# Substitutions in a minibinder against an IPExxxVDY family protein

The binder covered a patch of its target, an IPExxxVDY family protein from Flavobacteriaceae, centred on a helix with exposed aromatic side chains. A nearby strand added another aromatic ring, and the surrounding loops supplied positive charges. No binding was measured, and every structure and outcome described here is a computational prediction.

Target sequence: MAIQKSKNIVKLSLDEFSFEEFKLIAIQTHLEDYKVAFTLNKMLEMRFIKEPVEIEFTNETGTGSFSHFIFEDSRNDLIWSLVQNKSFIQNNTSQKNSLFTEIDHKFSSQINLIPELNKFDYLLKIDEIDDYYDIDSFISKLSNLKHISTVYLADTEQIKSINNLIF

Starting binder, 66 residues: SKKYSLLEVLFDFNLMTDEGYDIFEDFENDEDIFSDSDKMKELLIKKVGVSEEKAEEYIEELKNRR

In silico complex, binder last:
């Protein structure tokens, strides 16, 4: 399938693909996506804005949709992406209007955007990050937020599915 | 019965303002969740400052989802 995943080629030159030099933070929380964005914006003075088009990813189970928020941090020259890592496939193949509809509309339909991080609910991708940005300080602040259970700085070199984050 | 989140609306329609972050101290106790879309419309108008015409548009779109 020749789906153009990232049709908007990053505006950088081909010699400087930003995707190869991003940092990835994984977040475990019970919060819904808009509450995560609200918490980051209020408590860490960020300004995530929800993208109108969700990220889609298709595998053998189906197509998952993942909410996507972007913050262009002009003060630090960073681009932050907050993305769901779990999507429930709600297939309307309910081709059947059976009055006795089992609860089991195939609840086996959770899809992860990054399966290697399946314990985490959200991913925070940081593009254009340089060596001088104090990511450890940010992780410390993030970890101290109410309702945030776990924060993990992922080793992107160990993630085979890392190209799913090219959007 | 459907429930509606004011925070979700604010993000979906890009309505969040700096003053909007003062509306909720925290979302504990579901302060942003409403079962009555008319009450959420009232909050959009009075607390967020959205015009009545726009609030009706956003609420109608919300009702057509899910």
């Amino acid at each position: 399938m020749a789906i153009q995943k990232s049709k908007n080629i990053v505006k950088l030159s081909l010699d400087e693909f930003s995707f190869e030099e991003f940092k990835l933070i994984a977040i475990q929380t019970h919060l819904e996506d808009y509450k995560v964005a609200f918490t980051l914006n209020k408590m860490l003075e960020m300004r995530f804005i929800k993208e109108p088009v969700e990220i889609e990813f298709t595998n053998e189970t189906g197509t998952g949709s993942f909410s996507h928020f972007i913050f262009e941090d002009s003060r630090n020259d960073l681009i932050w992406s907050l993305v769901q890592n779990k999507s429930f496939i709600q297939n309307n193949t309910s081709q059947k209007n059976s009055l006795f509809t089992e609860i089991d509309h195939k609840f086996s339909s959770q899809i992860n955007l990054i399966p290697e991080l399946n314990k985490f609910d959200y991913l925070l991708k940081i593009d254009e990050i340089d060596d001088y940005y104090d990511i450890d300080s940010f992780i410390s602040k993030l970890s101290n937020l109410k309702h945030i259970s776990t924060v993990y700085l992922a080793d992107t070199e160990q993630i085979k599915s890392i190209n799913n984050l090219i959007f | 019965s459907k429930k509606y989140s004011l925070l979700e609306v604010l993000f979906d329609f890009n309505l969040m303002t700096d003053e909007g972050y003062d509306i909720f101290e925290d979302f504990e106790n579901d302060e942003d969740i409403f079962s009555d879309s008319d009450k959420m419309k009232e909050l959009l108008i009075k607390k967020v400052g959205v015009s009545e015409e726009k609030a009706e548009e956003y609420i109608e779109e919300l009702k057509n989802r899910r």

In the starting model, L7 and F11 of the binder's first helix, M16 of the next loop, and Y21 and F24 of the second helix gathered around target F38. Target Y34 lay against the first helix. At the edges, binder D12, D18 and E28 formed salt bridges with target K50, R47 and K146, respectively. Each design was made from the running best and compared with it, and all substitutions were in the binder.

1. F11E replaced a first-helix ring that rested against target Y34, A37, F38 and F69. The design ranked far lower than the start and was dropped. The model could no longer place the binder with confidence. Glutamate probably failed because it removed a broad nonpolar surface and put a charge where water could not easily reach it.

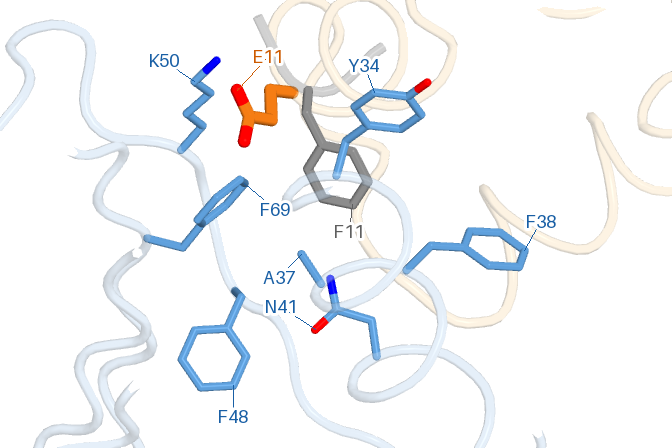
F11E is overlaid on the earlier pose near target Y34, A37, F38 and F69, with the old side chain in gray, the new one in orange and target residues in blue. In every panel, a dashed line is a polar contact in that particular model; only those that persist from model to model count as bonds in the text.

2. G20A/E61I altered the second and fourth helices at positions with no consistent target contact. The pair was predicted to stabilize the complex and became the running best. Neither new side chain engaged the target, and binder E28 lost its hydrogen bond to target H147, so the contacts did not explain the gain. Alanine favors a helix more than glycine does and may have steadied the fold, but neither substitution was tested alone.

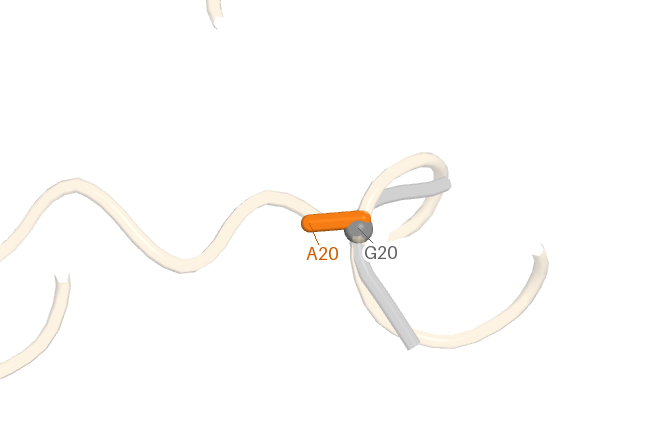
G20A is shown, with no target residue close enough to draw.

3. D32E lengthened an acidic loop residue that had no regular partner on the target. The ranking was essentially unchanged, and the running best was retained. The glutamate found no partner either, as might be expected of a conservative exchange outside the interface.

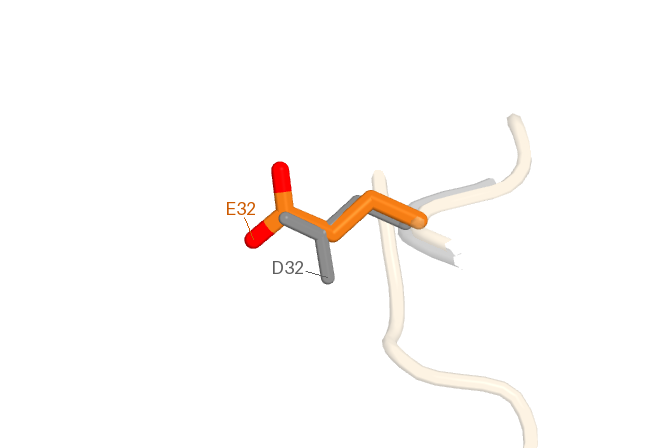
D32E appears without any target residue in drawing range.

4. F11H/Y21D changed two aromatic residues. F11 sat among target Y34, A37, F38 and F69. Y21 lay against target F38, N41 and R47, with a hydrogen bond to N41 and another from its own backbone to target K42. By the model, this design was far less likely to bind, and it was discarded. No reliable pose emerged. Making both positions smaller and more polar probably stripped much of the cover from target F38, although their shares of the loss could not be separated.

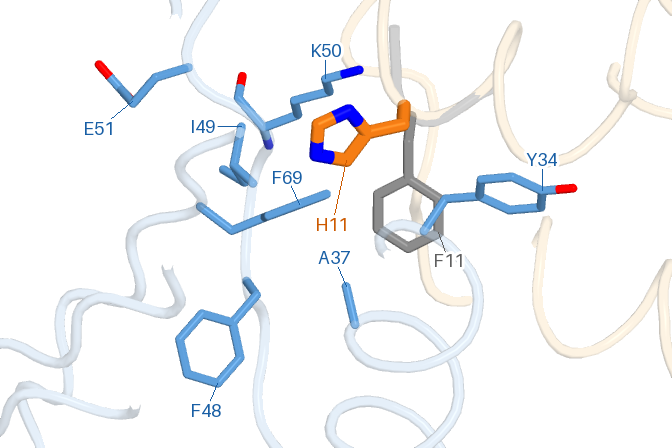
F11H is overlaid on the earlier pose near target Y34, A37, F48 and F69.

5. N14W/D26Y placed large rings at two loop positions, where N14 had only grazed target I49 and D26 had formed a salt bridge with target K146. The modelled interaction became much weaker, and neither substitution was kept. The binder's placement was too uncertain for new contacts to be assigned. Crowding by the tryptophan, loss of the charge pair, or both could have been responsible.

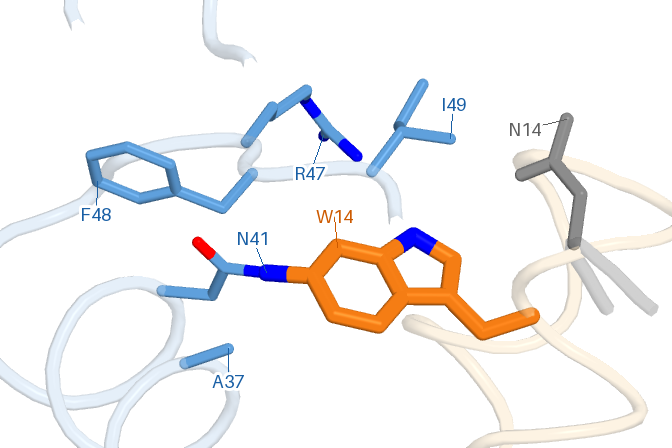
N14W is shown with target A37, N41, R47, F48 and I49.

6. L7W/F11V enlarged one first-helix residue and shrank another. L7 had touched target Y34 and F38, and F11 had touched these as well as target A37 and F69. The design ranked worse and was set aside. In a shifted pose, W7 additionally reached target K35, while V11 gained a backbone hydrogen bond to target R47 but fell short of F69. The binder also lost its salt bridges to target K50 and R47. Bulk at position 7 apparently could not make up for a shorter side chain at 11.

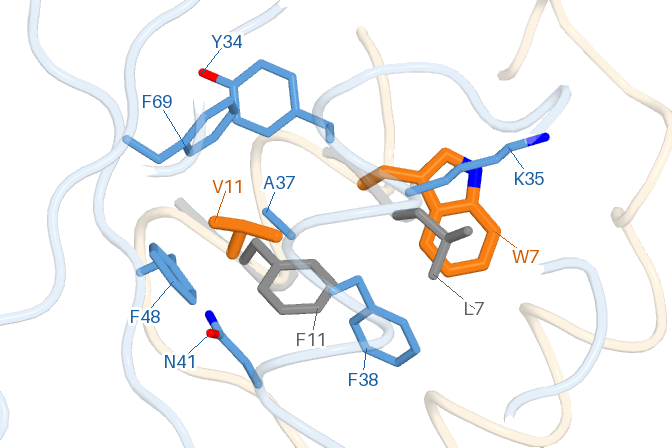
L7W/F11V is shown with target Y34, K35, A37, F38 and F69, the old binder being laid onto the new pose.

7. F11Y/E28D added a hydroxyl to the ring lying among target Y34, A37, F38 and F69, and shortened a loop glutamate that by then had no steady contact. The model judged this design more likely to bind, and it became the running best. Y11 kept the ring's packing and added hydrogen bonds to target N41 and the backbone of target F38, while D28 formed a salt bridge with target K146. The pose shifted, bringing the backbones of binder E25 and F27 to target K42 and breaking the bridge from binder D18 to target R47. Either substitution could have helped, since each supplied polar contacts at little apparent cost in packing.

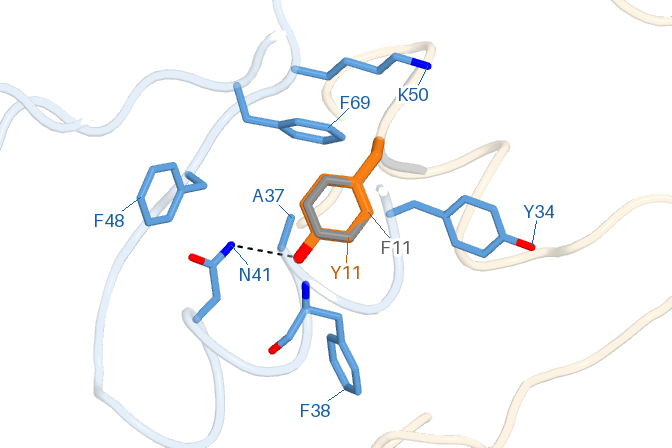
F11Y is shown among target Y34, A37, F38, N41 and F69.

8. Y11N/F27W replaced the tyrosine, with its packing and hydrogen bonds around target F38, and enlarged a loop residue whose backbone bonded to target K42. These changes were predicted to destabilize the complex severely and were rejected. The pose moved, neither new residue held a steady contact, and binder E25 and N29 lost hydrogen bonds too. Asparagine can form hydrogen bonds but probably lacked the reach and surface of tyrosine, and the tryptophan may also have disturbed the loop.

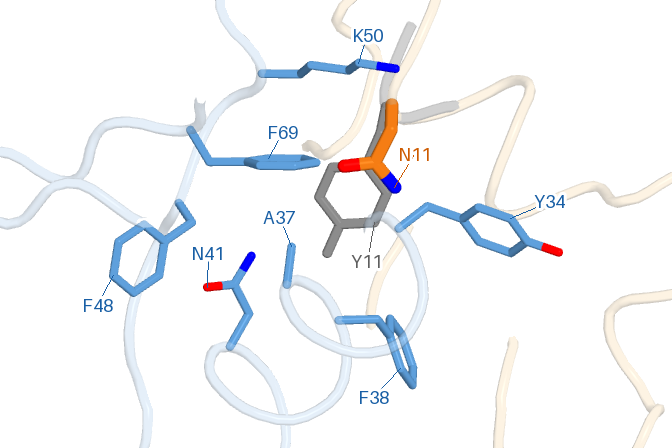
Y11N is shown near target Y34, A37, F38, N41 and F69.

9. Y21M/E25D changed the second-helix tyrosine, which packed against target F38, N41 and R47 and hydrogen-bonded to N41, together with a loop glutamate whose backbone bonded to target K42. The result ranked lower, leaving the running best in place. In an altered pose, M21 preserved the packing and bonded to K42 through its backbone, but the bond to N41 was gone. D25 only brushed K42, and binder F27 lost its bond there. Nonpolar packing at position 21 seemed insufficient to offset these losses.

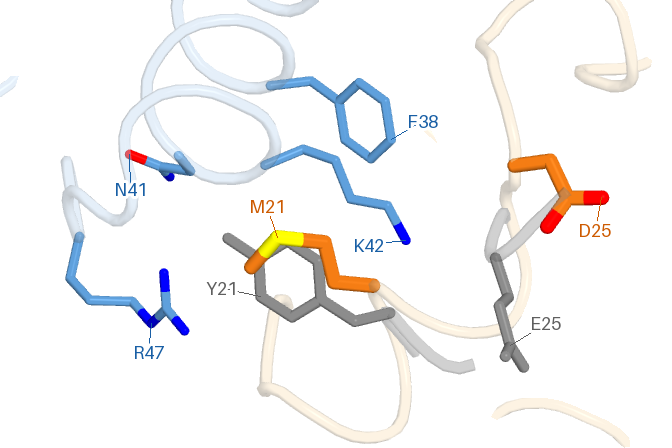
Y21M/E25D is shown with target F38, N41, K42 and R47.

10. Y11F removed just the hydroxyl that bonded to target N41 and the backbone of target F38. The modelled interaction weakened, so tyrosine stayed. Phenylalanine packed against the same residues, but the pose shifted, restoring some early contacts and losing the bonds from binder E25 and F27 to target K42. Because D28 was still present, this comparison isolated a benefit of the hydroxyl, which probably helped to fix the binder's orientation.

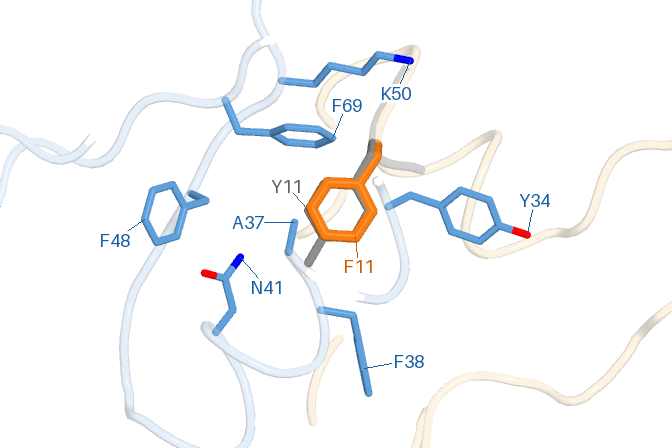
Y11F is shown beside target Y34, A37, F38, N41 and F69.

11. S35V exchanged a small polar loop residue, which made no lasting contact with the target, for a branched nonpolar one. The design ranked higher and took over as the running best. V35 also stayed clear of the target, while binder S5 and Y21 lost their packing against target Y34 and R47, respectively. The contacts offered no explanation, though valine might have restricted the loop's motion.

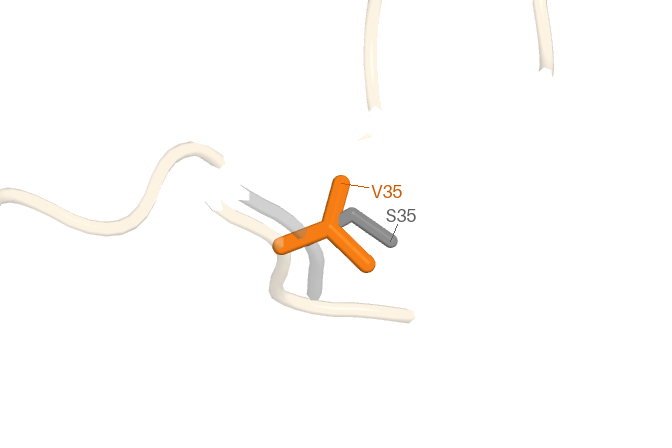
S35V is shown, with no target residue near enough to include.

12. D28G removed the loop side chain that paired with target K146. The substitution was predicted to destabilize the complex and was not adopted. Glycine made no steady contact, and the backbone bonds from binder F24 and E25 to target K42 disappeared, despite new packing by binder E31. The aspartate probably tethered the loop through its charge, and glycine's flexibility may have added to the loss.

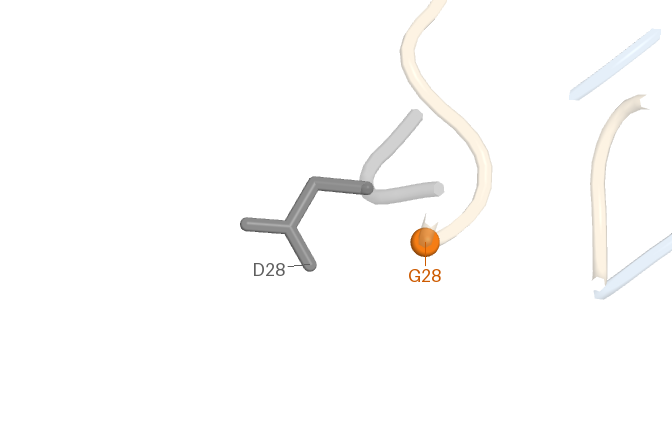
D28G is shown with the old binder laid onto the new pose and no target residue within drawing range.

13. E8L/F24W changed a first-helix glutamate lying against target Y34 and a second-helix phenylalanine that packed against target F38 and bonded through its backbone to target K42. The design ranked much worse and was abandoned. Both new residues kept their packing partners, but the pose shifted. Binder positions 24 and 25 lost their bonds to K42, and binder D28 and N29 lost theirs to target K146 and T39. The larger ring may have displaced the adjoining loop, although an effect of L8 could not be excluded.

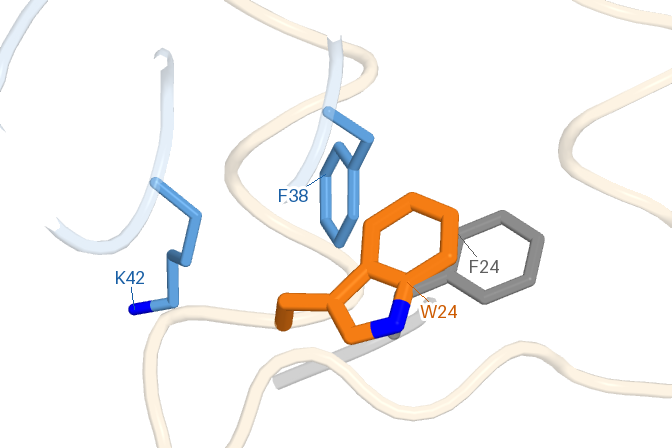
F24W is shown with target F38 and K42.

14. F27R/D28E altered neighboring loop residues, one bonded through its backbone to target K42 and the other paired with target K146. Binding became less likely, by the model, and the running best stood. R27 made only marginal contact with K42, E28 had no steady partner, and binder E25 and N29 lost hydrogen bonds. Arginine may have been repelled by the target's lysines, while the longer acid may have been poorly placed for the salt bridge.

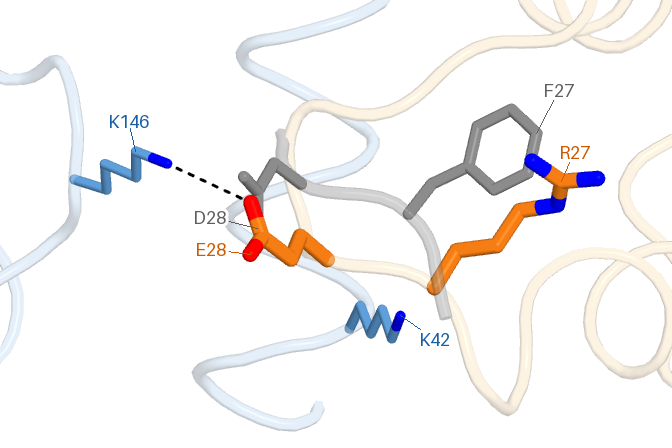
F27R/D28E is shown with target K42 and K146.

15. E8D/D32E shortened the glutamate against target Y34 and lengthened a loop aspartate that now rested on target K35. The modelled interaction was weaker, and the pair was not carried forward. D8 still touched Y34 but lay close to the like charge of target D33. E32 left K35 to pack against and hydrogen-bond with Y34. Repulsion at position 8 was a plausible cause, but the neutral result for D32E in design 3 came from a different pose and could not clear it here.

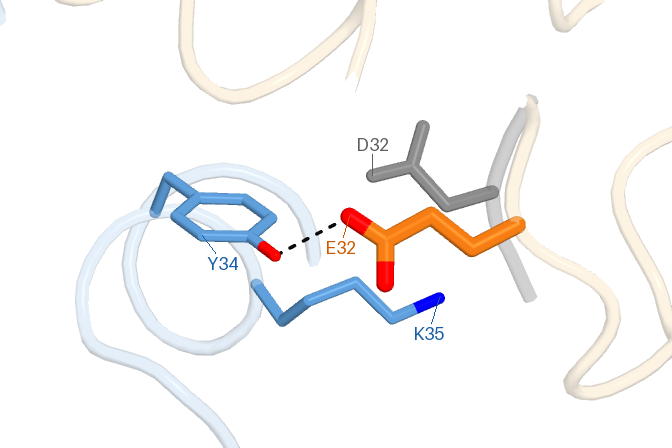
D32E is shown with target Y34 and K35.

16. Y11F/D32I removed the hydroxyl bonded to target N41 and the backbone of target F38, and replaced the aspartate resting on target K35. The design ranked below the running best and was dropped. F11 kept its packing without the hydrogen bonds, I32 had no steady contact, and binder F27 and N29 lost their bonds to target K42 and T39. The missing hydroxyl could account for a decline, as in design 10, leaving the role of I32 uncertain.

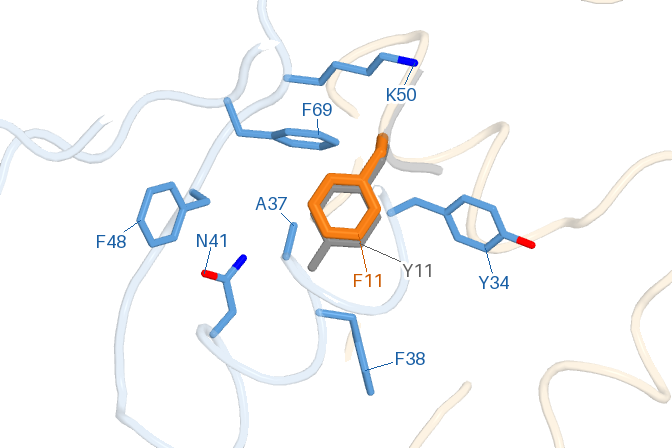
Y11F is shown with target Y34, A37, F38, N41 and F69.

Design 11 was the best overall, carrying F11Y/G20A/E28D/S35V/E61I. It ranked far higher than the start, and its interface was predicted with confidence.

Final binder: SKKYSLLEVLYDFNLMTDEAYDIFEDFDNDEDIFVDSDKMKELLIKKVGVSEEKAEEYIEILKNRR

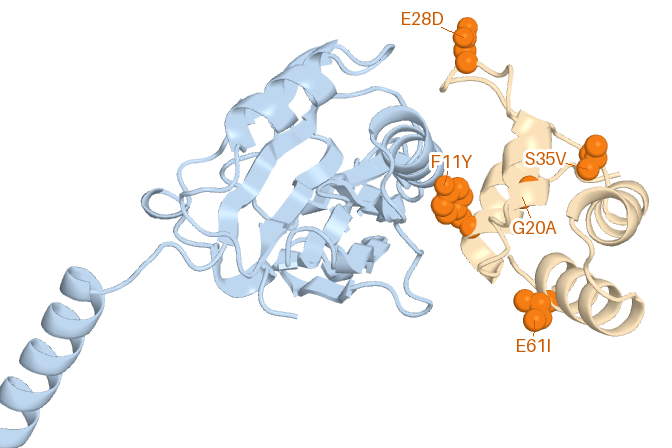
The final complex is shown with the target in pale blue, the binder in pale orange and the side chains that differ from the start as orange spheres.

The predictions favored a binder that covered target Y34, A37, F38 and F69 with nonpolar surface and secured it with hydrogen bonds. Binder position 11 had the clearest preference, for a tyrosine whose ring packed against this patch while its hydroxyl reached target N41 and the backbone of F38. Binder L7, M16, Y21 and F24 completed the cover over F38, with Y21 also bonding to N41. At the rim, the favored arrangement had binder D12 and D28 paired with target K50 and K146, the backbone at binder positions 24, 25 and 27 bonded to target K42, and binder N29 and D30 bonded to target T39 and H147. Binder A20, V35 and I61 came with predicted gains despite making no steady contact.

The model argued against glutamate or phenylalanine in place of the aromatic it preferred at position 11, and against glycine at 28. On the weaker evidence of paired substitutions, it also disfavored smaller residues at 11, loss of the tyrosine at 21, tryptophan at 14, 24 or 27, a positive charge near the target's lysines, and an acid placed close to target D33.